Side-chain changes in an antibody Fv modelled against a YopX domain protein

The target is a bacterial YopX protein domain-containing protein with the sequence: MDKNLNKFIYDRHSNIIFSLQNSRIRGIKFHNKTLTLKPDTLFRYIDNEEKEYTGEICFKNCDLDLCSVLIFNKTLGKGRFMGNAVSLEEFMGSHKDSEFEIITEGYFGNTTTYSGWLWDEGKNPVSAIMYIWNSGNMEYCIDGEI

The starting Fv, numbered sequentially along each chain, is: VH: QVQLQESGPGLVKPSETLSLTCTVSGFSVGDYMLHWVRQAPGKGLEWLGVISETLPTEYNTPFTSRLTISVDTSKNQFSLKLSSVTAADTAVYYCARGLSGEFGHWGQGTLVTVSS VL: EIVLTQSPDFQSVTPKEKVTITCRASQSVGTRVHWYQQKPDQSPKLLIKHASELLSGIPSRFSGSGSGTDFTLTINSLEAEDAATYYCQQYYSDPLTFGQGTKLEIK

This is the structural model for those sequences.
Amino acid sequence: MDKNLNKFIYDRHSNIIFSLQNSRIRGIKFHNKTLTLKPDTLFRYIDNEEKEYTGEICFKNCDLDLCSVLIFNKTLGKGRFMGNAVSLEEFMGSHKDSEFEIITEGYFGNTTTYSGWLWDEGKNPVSAIMYIWNSGNMEYCIDGEI
Amino acid sequence: QVQLQESGPGLVKPSETLSLTCTVSGFSVGDYMLHWVRQAPGKGLEWLGVISETLPTEYNTPFTSRLTISVDTSKNQFSLKLSSVTAADTAVYYCARGLSGEFGHWGQGTLVTVSS
Amino acid sequence: EIVLTQSPDFQSVTPKEKVTITCRASQSVGTRVHWYQQKPDQSPKLLIKHASELLSGIPSRFSGSGSGTDFTLTINSLEAEDAATYYCQQYYSDPLTFGQGTKLEIK
Repeated sequence: MDKNLNKFIYDRHSNIIFSLQNSRIRGIKFHNKTLTLKPDTLFRYIDNEEKEYTGEICFKNCDLDLCSVLIFNKTLGKGRFMGNAVSLEEFMGSHKDSEFEIITEGYFGNTTTYSGWLWDEGKNPVSAIMYIWNSGNMEYCIDGEI
Repeated sequence: QVQLQESGPGLVKPSETLSLTCTVSGFSVGDYMLHWVRQAPGKGLEWLGVISETLPTEYNTPFTSRLTISVDTSKNQFSLKLSSVTAADTAVYYCARGLSGEFGHWGQGTLVTVSS
Repeated sequence: EIVLTQSPDFQSVTPKEKVTITCRASQSVGTRVHWYQQKPDQSPKLLIKHASELLSGIPSRFSGSGSGTDFTLTINSLEAEDAATYYCQQYYSDPLTFGQGTKLEIK
């Protein structure tokens, strides 16, 4: 299969092509204004069947200064609400071995929002929200079906 | 240095409650997901359950009516209670710490024998 | 509940041979499988996480592969110290489950 034919450009004004719900992002890299996320699974629903894929999500013409992660330290019922906002660049350095489990996805304009759980070295998971800004394409680069 | 150590009676009579404590050092029990796993003599590994501060406690299906896992943050311990034991509950019991089932830190295990 | 079935249950092996252990899940678990080694009278030791990621300090003769329902642990040149019982474990969904184990002995 020609690998170039497995690239899917996502139009943010359309229905999602791949679902990332319950996927875990285990890699984040930034190169040549492209932010790349490495989820462990991408899901596609065809004819009421769930298909699973491996691959990457690329955000073209991304400005890391406009990307951030909000990390919650305490949740409701455990004391006062507390959290930190860090740049995505800081997050990549300080949480390079963490897994971000996506529960909800939001796409609007030049902004992508992923909300879910941050899993870090066996610690209790905490809520987190990742904000990504990019003015270029959002693309799925599929390696293969699982 | 991360350490986990199981303690409790090595002999329990049938129909009684098996009670074990895992004492930890190098981390706070309140900050981590904590598991119990057992292994009957000559048999494989069996996951019993997990406790954390942020997610509901979960027990393996056969144990939901008999098993309680609890944590005591003031003593930096977590515990297992298994009621109505039989000879089938004879096993080495391990406490473990891990992310997503990634059990990188285990106690040394303690044998509990269920016998009259 | 996801059942993991290992094959073989037992294998007597000669040093320097290649050993392959398989793990089959009752439903897709993506790549969410770990492999453990357990020597007699010891706690299990994590070898491979996420189906194929070798932990630091584990000899390179160990490798893992697979996705979906079929997973493989390979020891490319068996050493005497590798005699142990090996378990796969899925973390795709609770309850966490282990395979029944594969015991390797030295001929």

All structures and changes in binding described here are predictions, not measurements.

The first variant carries heavy-chain Tyr32→Lys, and what follows is a large impairment of predicted binding. In the parent sequence, this CDR-H1 tyrosine lies against Gly122 and Lys123 in a target loop. With lysine, the Fv cannot be placed reliably on the target. Losing the ring's flat packing surface is a likely cause, and tyrosine stays.

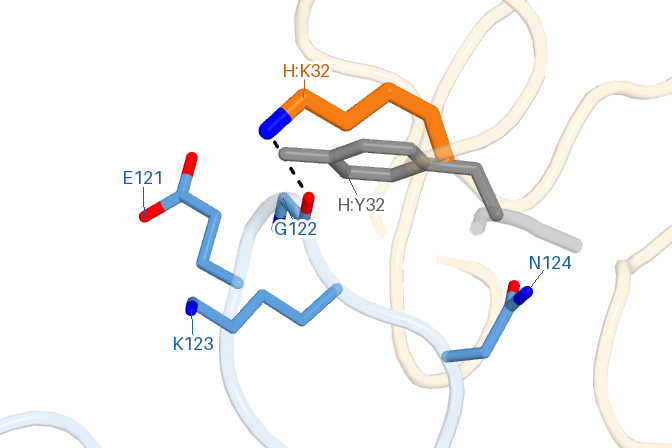
Heavy-chain Tyr32→Lys beside target Gly122 and Lys123, with the old side chain in gray, the new one in orange and target residues in blue. Here and below, any dashes link polar atoms that lie close in one sampled model; a bond that most other predictions lack is treated as absent in the text.

Swapping in light-chain Arg32→Thr is expected to leave a far weaker binder. The CDR-L1 arginine forms a salt bridge with target Asp40 and a hydrogen bond to the backbone of target Asn22, despite the like charge of target Arg24 nearby. Threonine is short and neutral, so it presumably cannot replace these contacts, and no dependable binding geometry emerges.

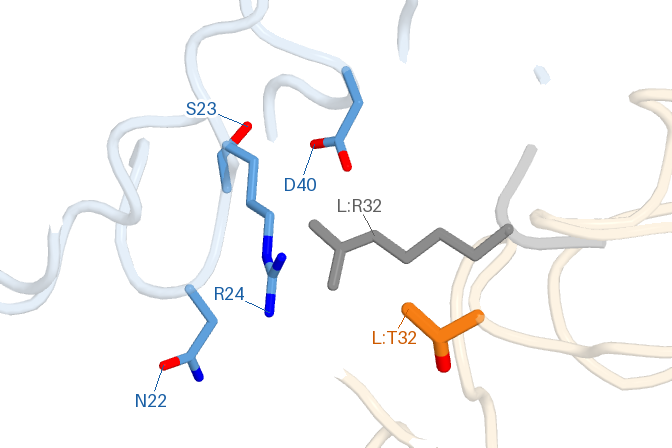
Light-chain Arg32→Thr beside target Asn22, Arg24 and Asp40.

Heavy-chain Tyr32→Asp counts as a severe loss for modelled binding. Packing against target Gly122 and Lys123 again gives way to an uncertain complex. Since both charges fare badly here, the missing aromatic ring is a better explanation than electrostatics.

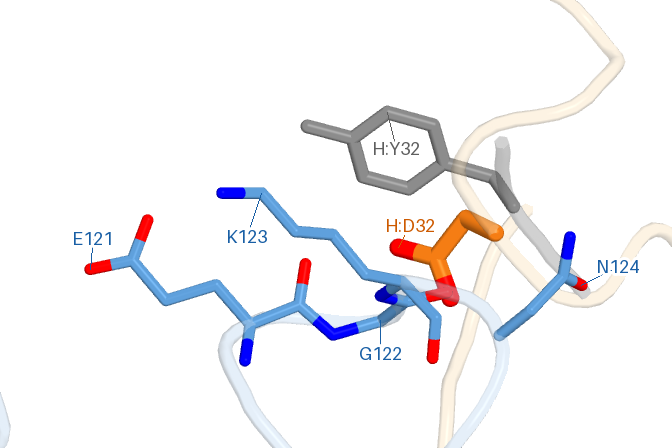
Heavy-chain Tyr32→Asp, laid onto the parent's pose, beside target Gly122 and Lys123.

Where heavy-chain Gly30→Ser/light-chain Arg32→Lys is made, predicted affinity falls steeply. In the parent, the CDR-H1 glycine hydrogen-bonds through its backbone to target Asn124, while the arginine engages target Asn22 and Asp40. The variant has no trustworthy orientation. Lysine may lack arginine's hydrogen-bonding range, or serine may restrict the backbone, but the effects cannot be separated. Neither change is kept.

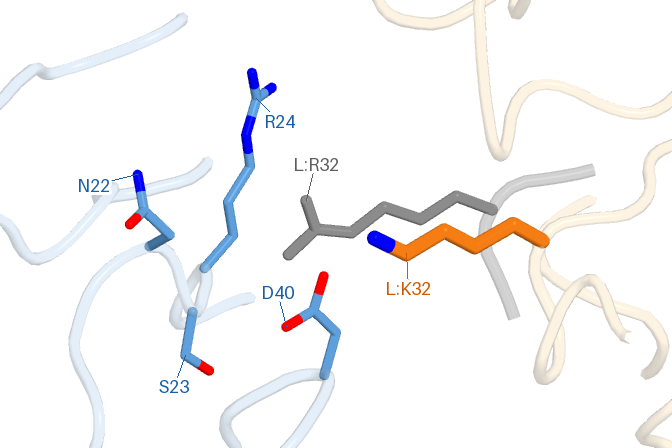
Light-chain Arg32→Lys beside target Asn22, Arg24 and Asp40.

Consider heavy-chain Glu53→Ser/light-chain Tyr92→Arg. Relative to the parent sequence, computed affinity is raised. In CDR-H2, a glutamate that only grazes target Lys78 and Asn124 becomes a serine whose backbone and side chain hydrogen-bond to that asparagine. In CDR-L3, a tyrosine at the fringe of target Glu52 becomes an arginine that forms a salt bridge with it. Either could contribute, and both are carried forward.

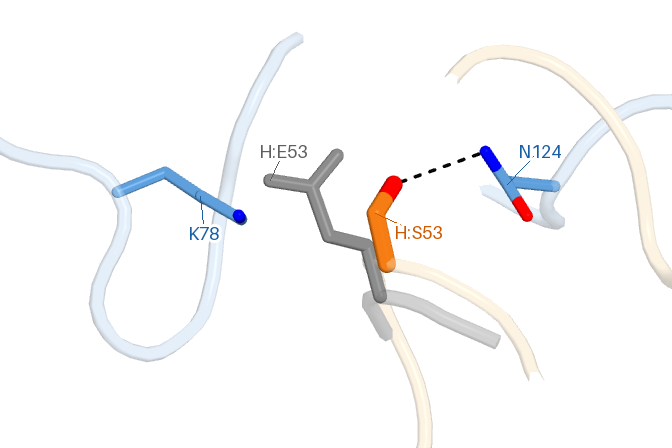
Heavy-chain Glu53→Ser beside target Lys78 and Asn124.

The computed result for light-chain Gly30→Ile is much tighter binding. This CDR-L1 glycine scarcely reaches target Glu52 and Ile146, whereas isoleucine rests against target Asp40 and Thr41. The branched side chain probably fills vacant space, outweighing a lost contact between light-chain Ser67 and target Ile146. The change joins the parent sequence.

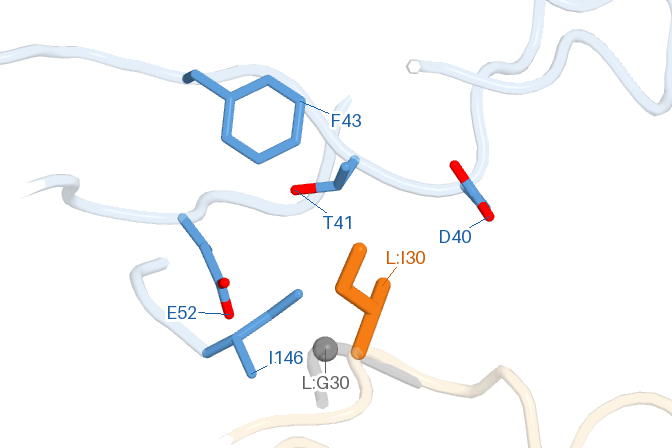
Light-chain Gly30→Ile among target Asp40, Thr41, Glu52 and Ile146.

The parent is next changed by the reversion light-chain Arg92→Tyr, and predicted binding is impaired. The arginine by now forms salt bridges with target Glu50 and Glu52, while tyrosine holds no lasting contact. Light-chain Ile30 also loses its packing against target Asp40. Tested alone, this position appears to benefit from a positive charge facing the acidic patch, and arginine is retained.

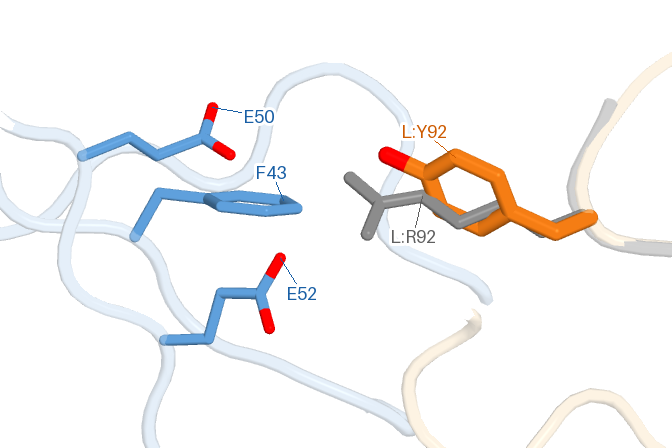
Light-chain Arg92→Tyr beside target Phe43, Glu50 and Glu52.

Swapping in heavy-chain Leu55→Tyr is predicted to leave an about equally good binder. The CDR-H2 leucine lies against target Trp117 and Pro125, and tyrosine against target Trp119 and Pro125. Heavy-chain Ser52 gains a hydrogen bond to target Asn124 as the backbone of heavy-chain Ser53 loses one. These look like even exchanges, and the parent keeps leucine.

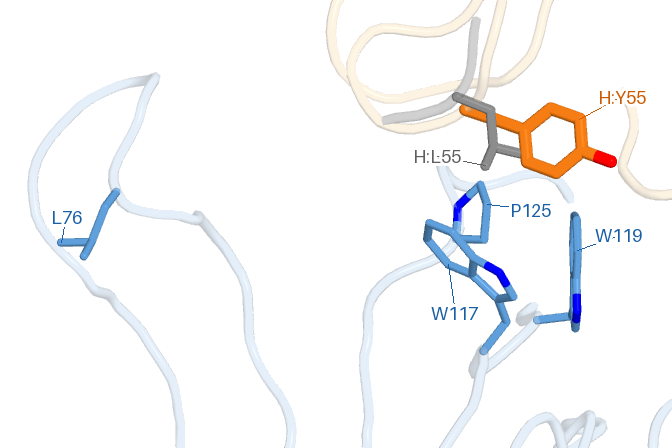
Heavy-chain Leu55→Tyr beside target Trp117, Trp119 and Pro125.

Heavy-chain Leu99→Ala counts as a gain for modelled binding. Leucine at this CDR-H3 position touches target Trp119 and Glu121. Alanine keeps the tryptophan contact and meets target Gly122 in place of the glutamate, suggesting that a compact side chain lets the target loop settle more comfortably. Alanine is carried forward.

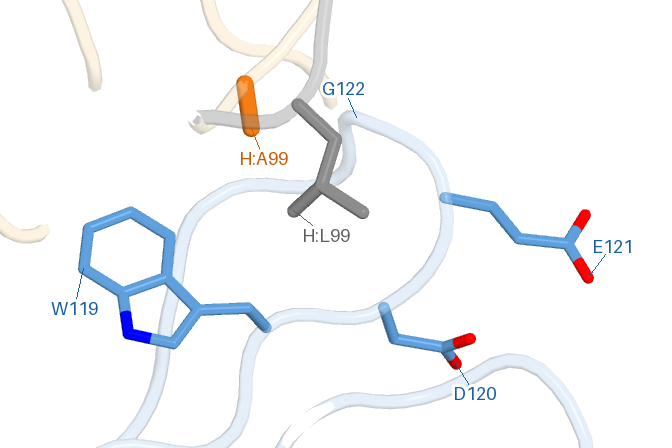
Heavy-chain Leu99→Ala beside target Trp119, Glu121 and Gly122.

Where heavy-chain Ala99→Val is made, expected affinity is roughly preserved. Valine touches target Trp119 and Gly122 as alanine does, so the site seems to accept small nonpolar groups short of leucine's length. Heavy-chain Ser100 and light-chain Tyr91 gain hydrogen bonds to target Glu99, and the tyrosine also leans on target Arg24, all without net benefit. Alanine remains.

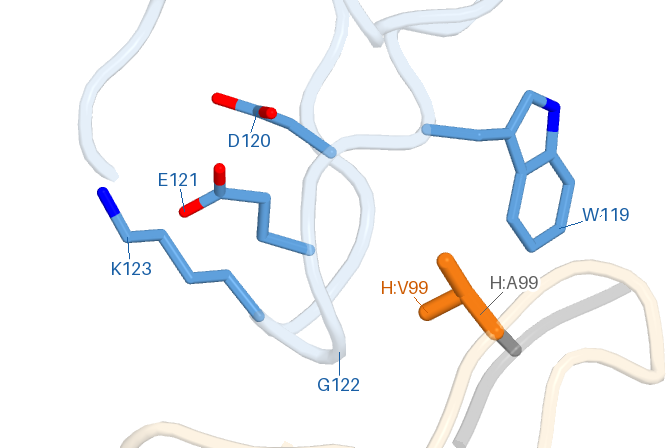
Heavy-chain Ala99→Val beside target Trp119 and Gly122.

Consider heavy-chain Glu102→Ser. Predicted affinity is neither appreciably raised nor lowered. Neither residue at this CDR-H3 position engages the target consistently, although contacts shift elsewhere. Target Glu99 exchanges its hydrogen bond with light-chain His50 for bonds with heavy-chain Ser100 and light-chain Tyr91, light-chain Glu53 gains a salt bridge with target Arg26, and heavy-chain Ala99 leaves target Trp119. The shifts apparently balance, and the change is not adopted.

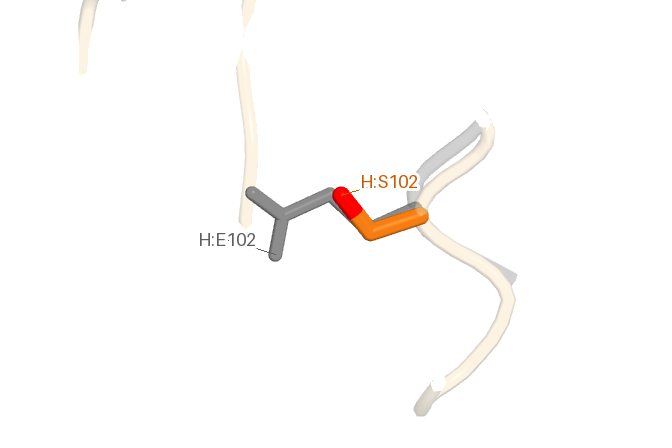
Heavy-chain Glu102→Ser, with no target residue near enough to be drawn.

The computed result for heavy-chain Gly104→Pro is essentially unaltered binding. This CDR-H3 position has no persistent target contact with either residue. Proline's rigid backbone seems tolerated, although heavy-chain Ala99 no longer meets target Gly122. The parent keeps glycine.

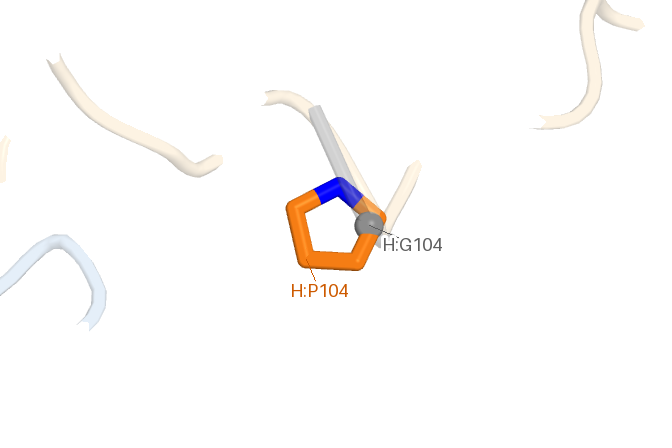
Heavy-chain Gly104→Pro, with no target residue within drawing range.

The next variant carries heavy-chain Gly98→Glu/light-chain Arg92→Ile, and what follows is a large impairment of predicted binding. Isoleucine forfeits the salt bridges with target Glu50 and Glu52. In CDR-H3, glycine merely brushes target Gly122, and glutamate adds only a glancing contact with target Trp119. Nearby, heavy-chain Ala99 leaves that tryptophan, heavy-chain Ser53 loses its backbone bond to target Asn124, and heavy-chain Ser100 loses its bond to target Arg24. The earlier reversion suggests that removing arginine explains part of the loss, and crowding by glutamate may add to it. Both changes are discarded.

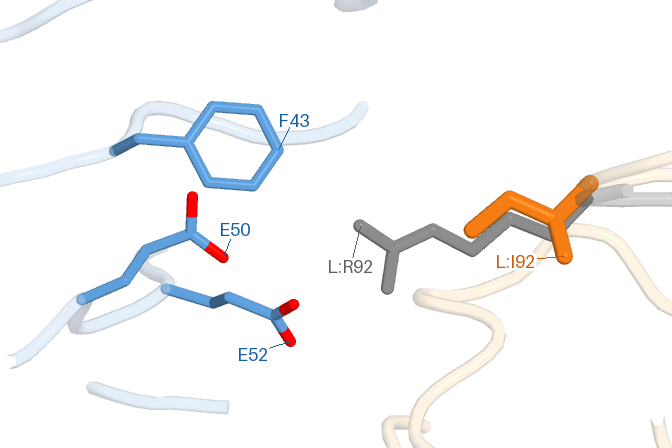
Light-chain Arg92→Ile beside target Phe43, Glu50 and Glu52.

Swapping in light-chain Arg32→Gln is expected to leave a weaker binder. Glutamine reduces the salt bridge with target Asp40 to a hydrogen bond and gives up both bonding to target Asn22 and packing against target Arg24. Among other shifts, light-chain Arg92 loses its salt bridge with target Glu52. Removing a positive charge near target Arg24 and Arg26 does not appear to compensate. As the threonine and lysine variants also suggest, arginine's reach and guanidinium group seem to suit this site, and it stays.

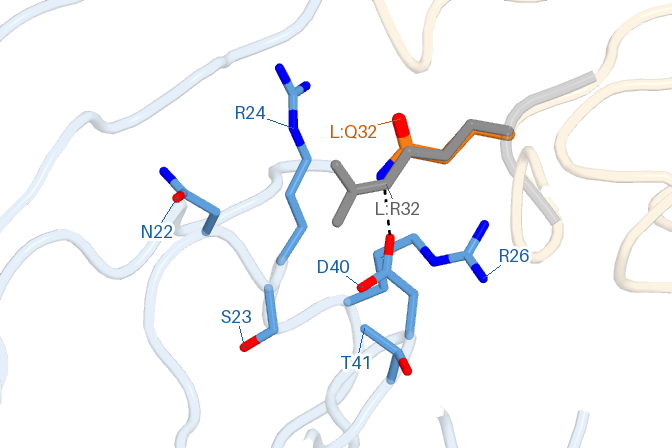
Light-chain Arg32→Gln among target Asn22, Arg24, Arg26 and Asp40.

Heavy-chain Asp31→Tyr counts as about neutral for modelled binding. Both residues at this CDR-H1 position hydrogen-bond to target Asn124 through the main chain, which probably explains why such different side chains perform alike. Aspartate is kept.

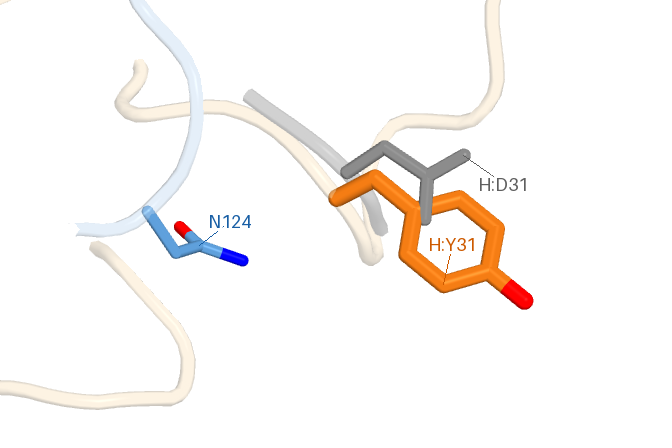
Heavy-chain Asp31→Tyr beside target Asn124.

Where heavy-chain Thr54→Glu/light-chain Ile30→Thr is made, predicted affinity is broadly preserved. The CDR-H2 threonine lies against target Asn124 and Pro125 and hydrogen-bonds to the proline's backbone. Glutamate stays against the asparagine but trades the proline for packing against target Lys74 and hydrogen bonds with target Thr75. Light-chain Thr30 keeps the contact with target Thr41 and exchanges target Asp40 for Glu52, while light-chain Ser67 regains target Ile146. One change could be offsetting the other, so neither is shown to be neutral alone, and the pair is not adopted.

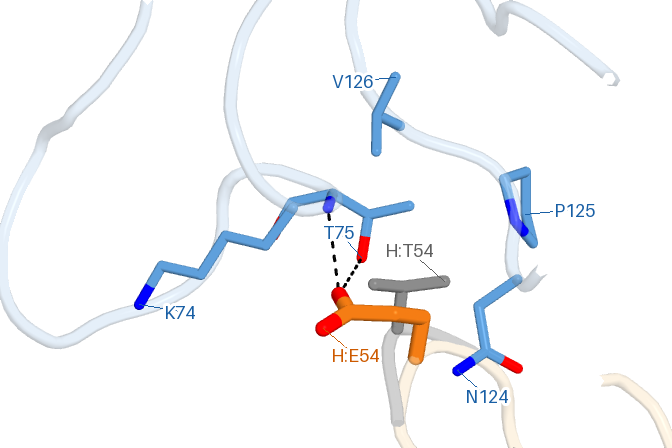
Heavy-chain Thr54→Glu among target Lys74, Thr75, Asn124 and Pro125.

The best design combines heavy-chain Glu53→Ser/Leu99→Ala with light-chain Gly30→Ile/Tyr92→Arg. Its interface is modelled with confidence, and it is predicted to bind far better than the starting Fv. Its sequence is: VH: QVQLQESGPGLVKPSETLSLTCTVSGFSVGDYMLHWVRQAPGKGLEWLGVISSTLPTEYNTPFTSRLTISVDTSKNQFSLKLSSVTAADTAVYYCARGASGEFGHWGQGTLVTVSS VL: EIVLTQSPDFQSVTPKEKVTITCRASQSVITRVHWYQQKPDQSPKLLIKHASELLSGIPSRFSGSGSGTDFTLTINSLEAEDAATYYCQQYRSDPLTFGQGTKLEIK

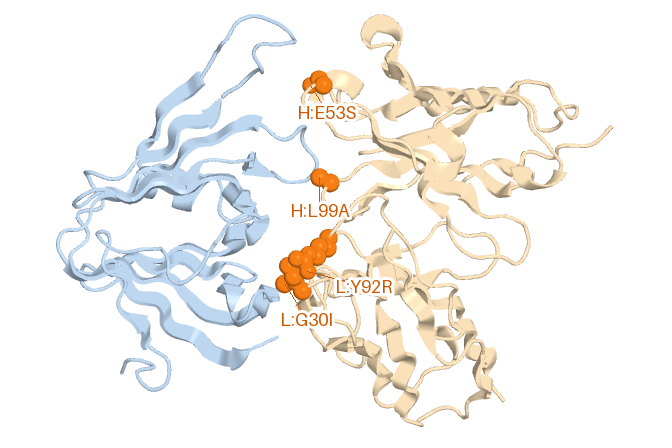
The whole final complex, with the target in pale blue, the binder in pale orange and side chains that differ from the start as orange spheres.

The predictions favor a heavy chain that holds the target segment from Trp117 to Pro125. This calls for an aromatic ring at heavy-chain position 32, hydrophobic packing from heavy-chain Met33 and from leucine or tyrosine at 55, and a small nonpolar residue, alanine or valine, at 99. Target Asn124 is hydrogen-bonded by the backbone of heavy-chain positions 30 and 31 and by heavy-chain Ser53, although the serine's own contribution is never isolated.

In the light chain, the predictions favor isoleucine at position 30 against target Asp40 and Thr41, arginine at 32 reaching target Asn22 and Asp40, and arginine at 92 facing target Glu50 and Glu52. They disfavor replacing either arginine, leaving glycine at light-chain position 30, putting a charged residue in place of heavy-chain Tyr32, or extending heavy-chain position 99 to leucine. The changes tried where a residue binds only through its backbone, or stays clear of the target, bring no predicted gain.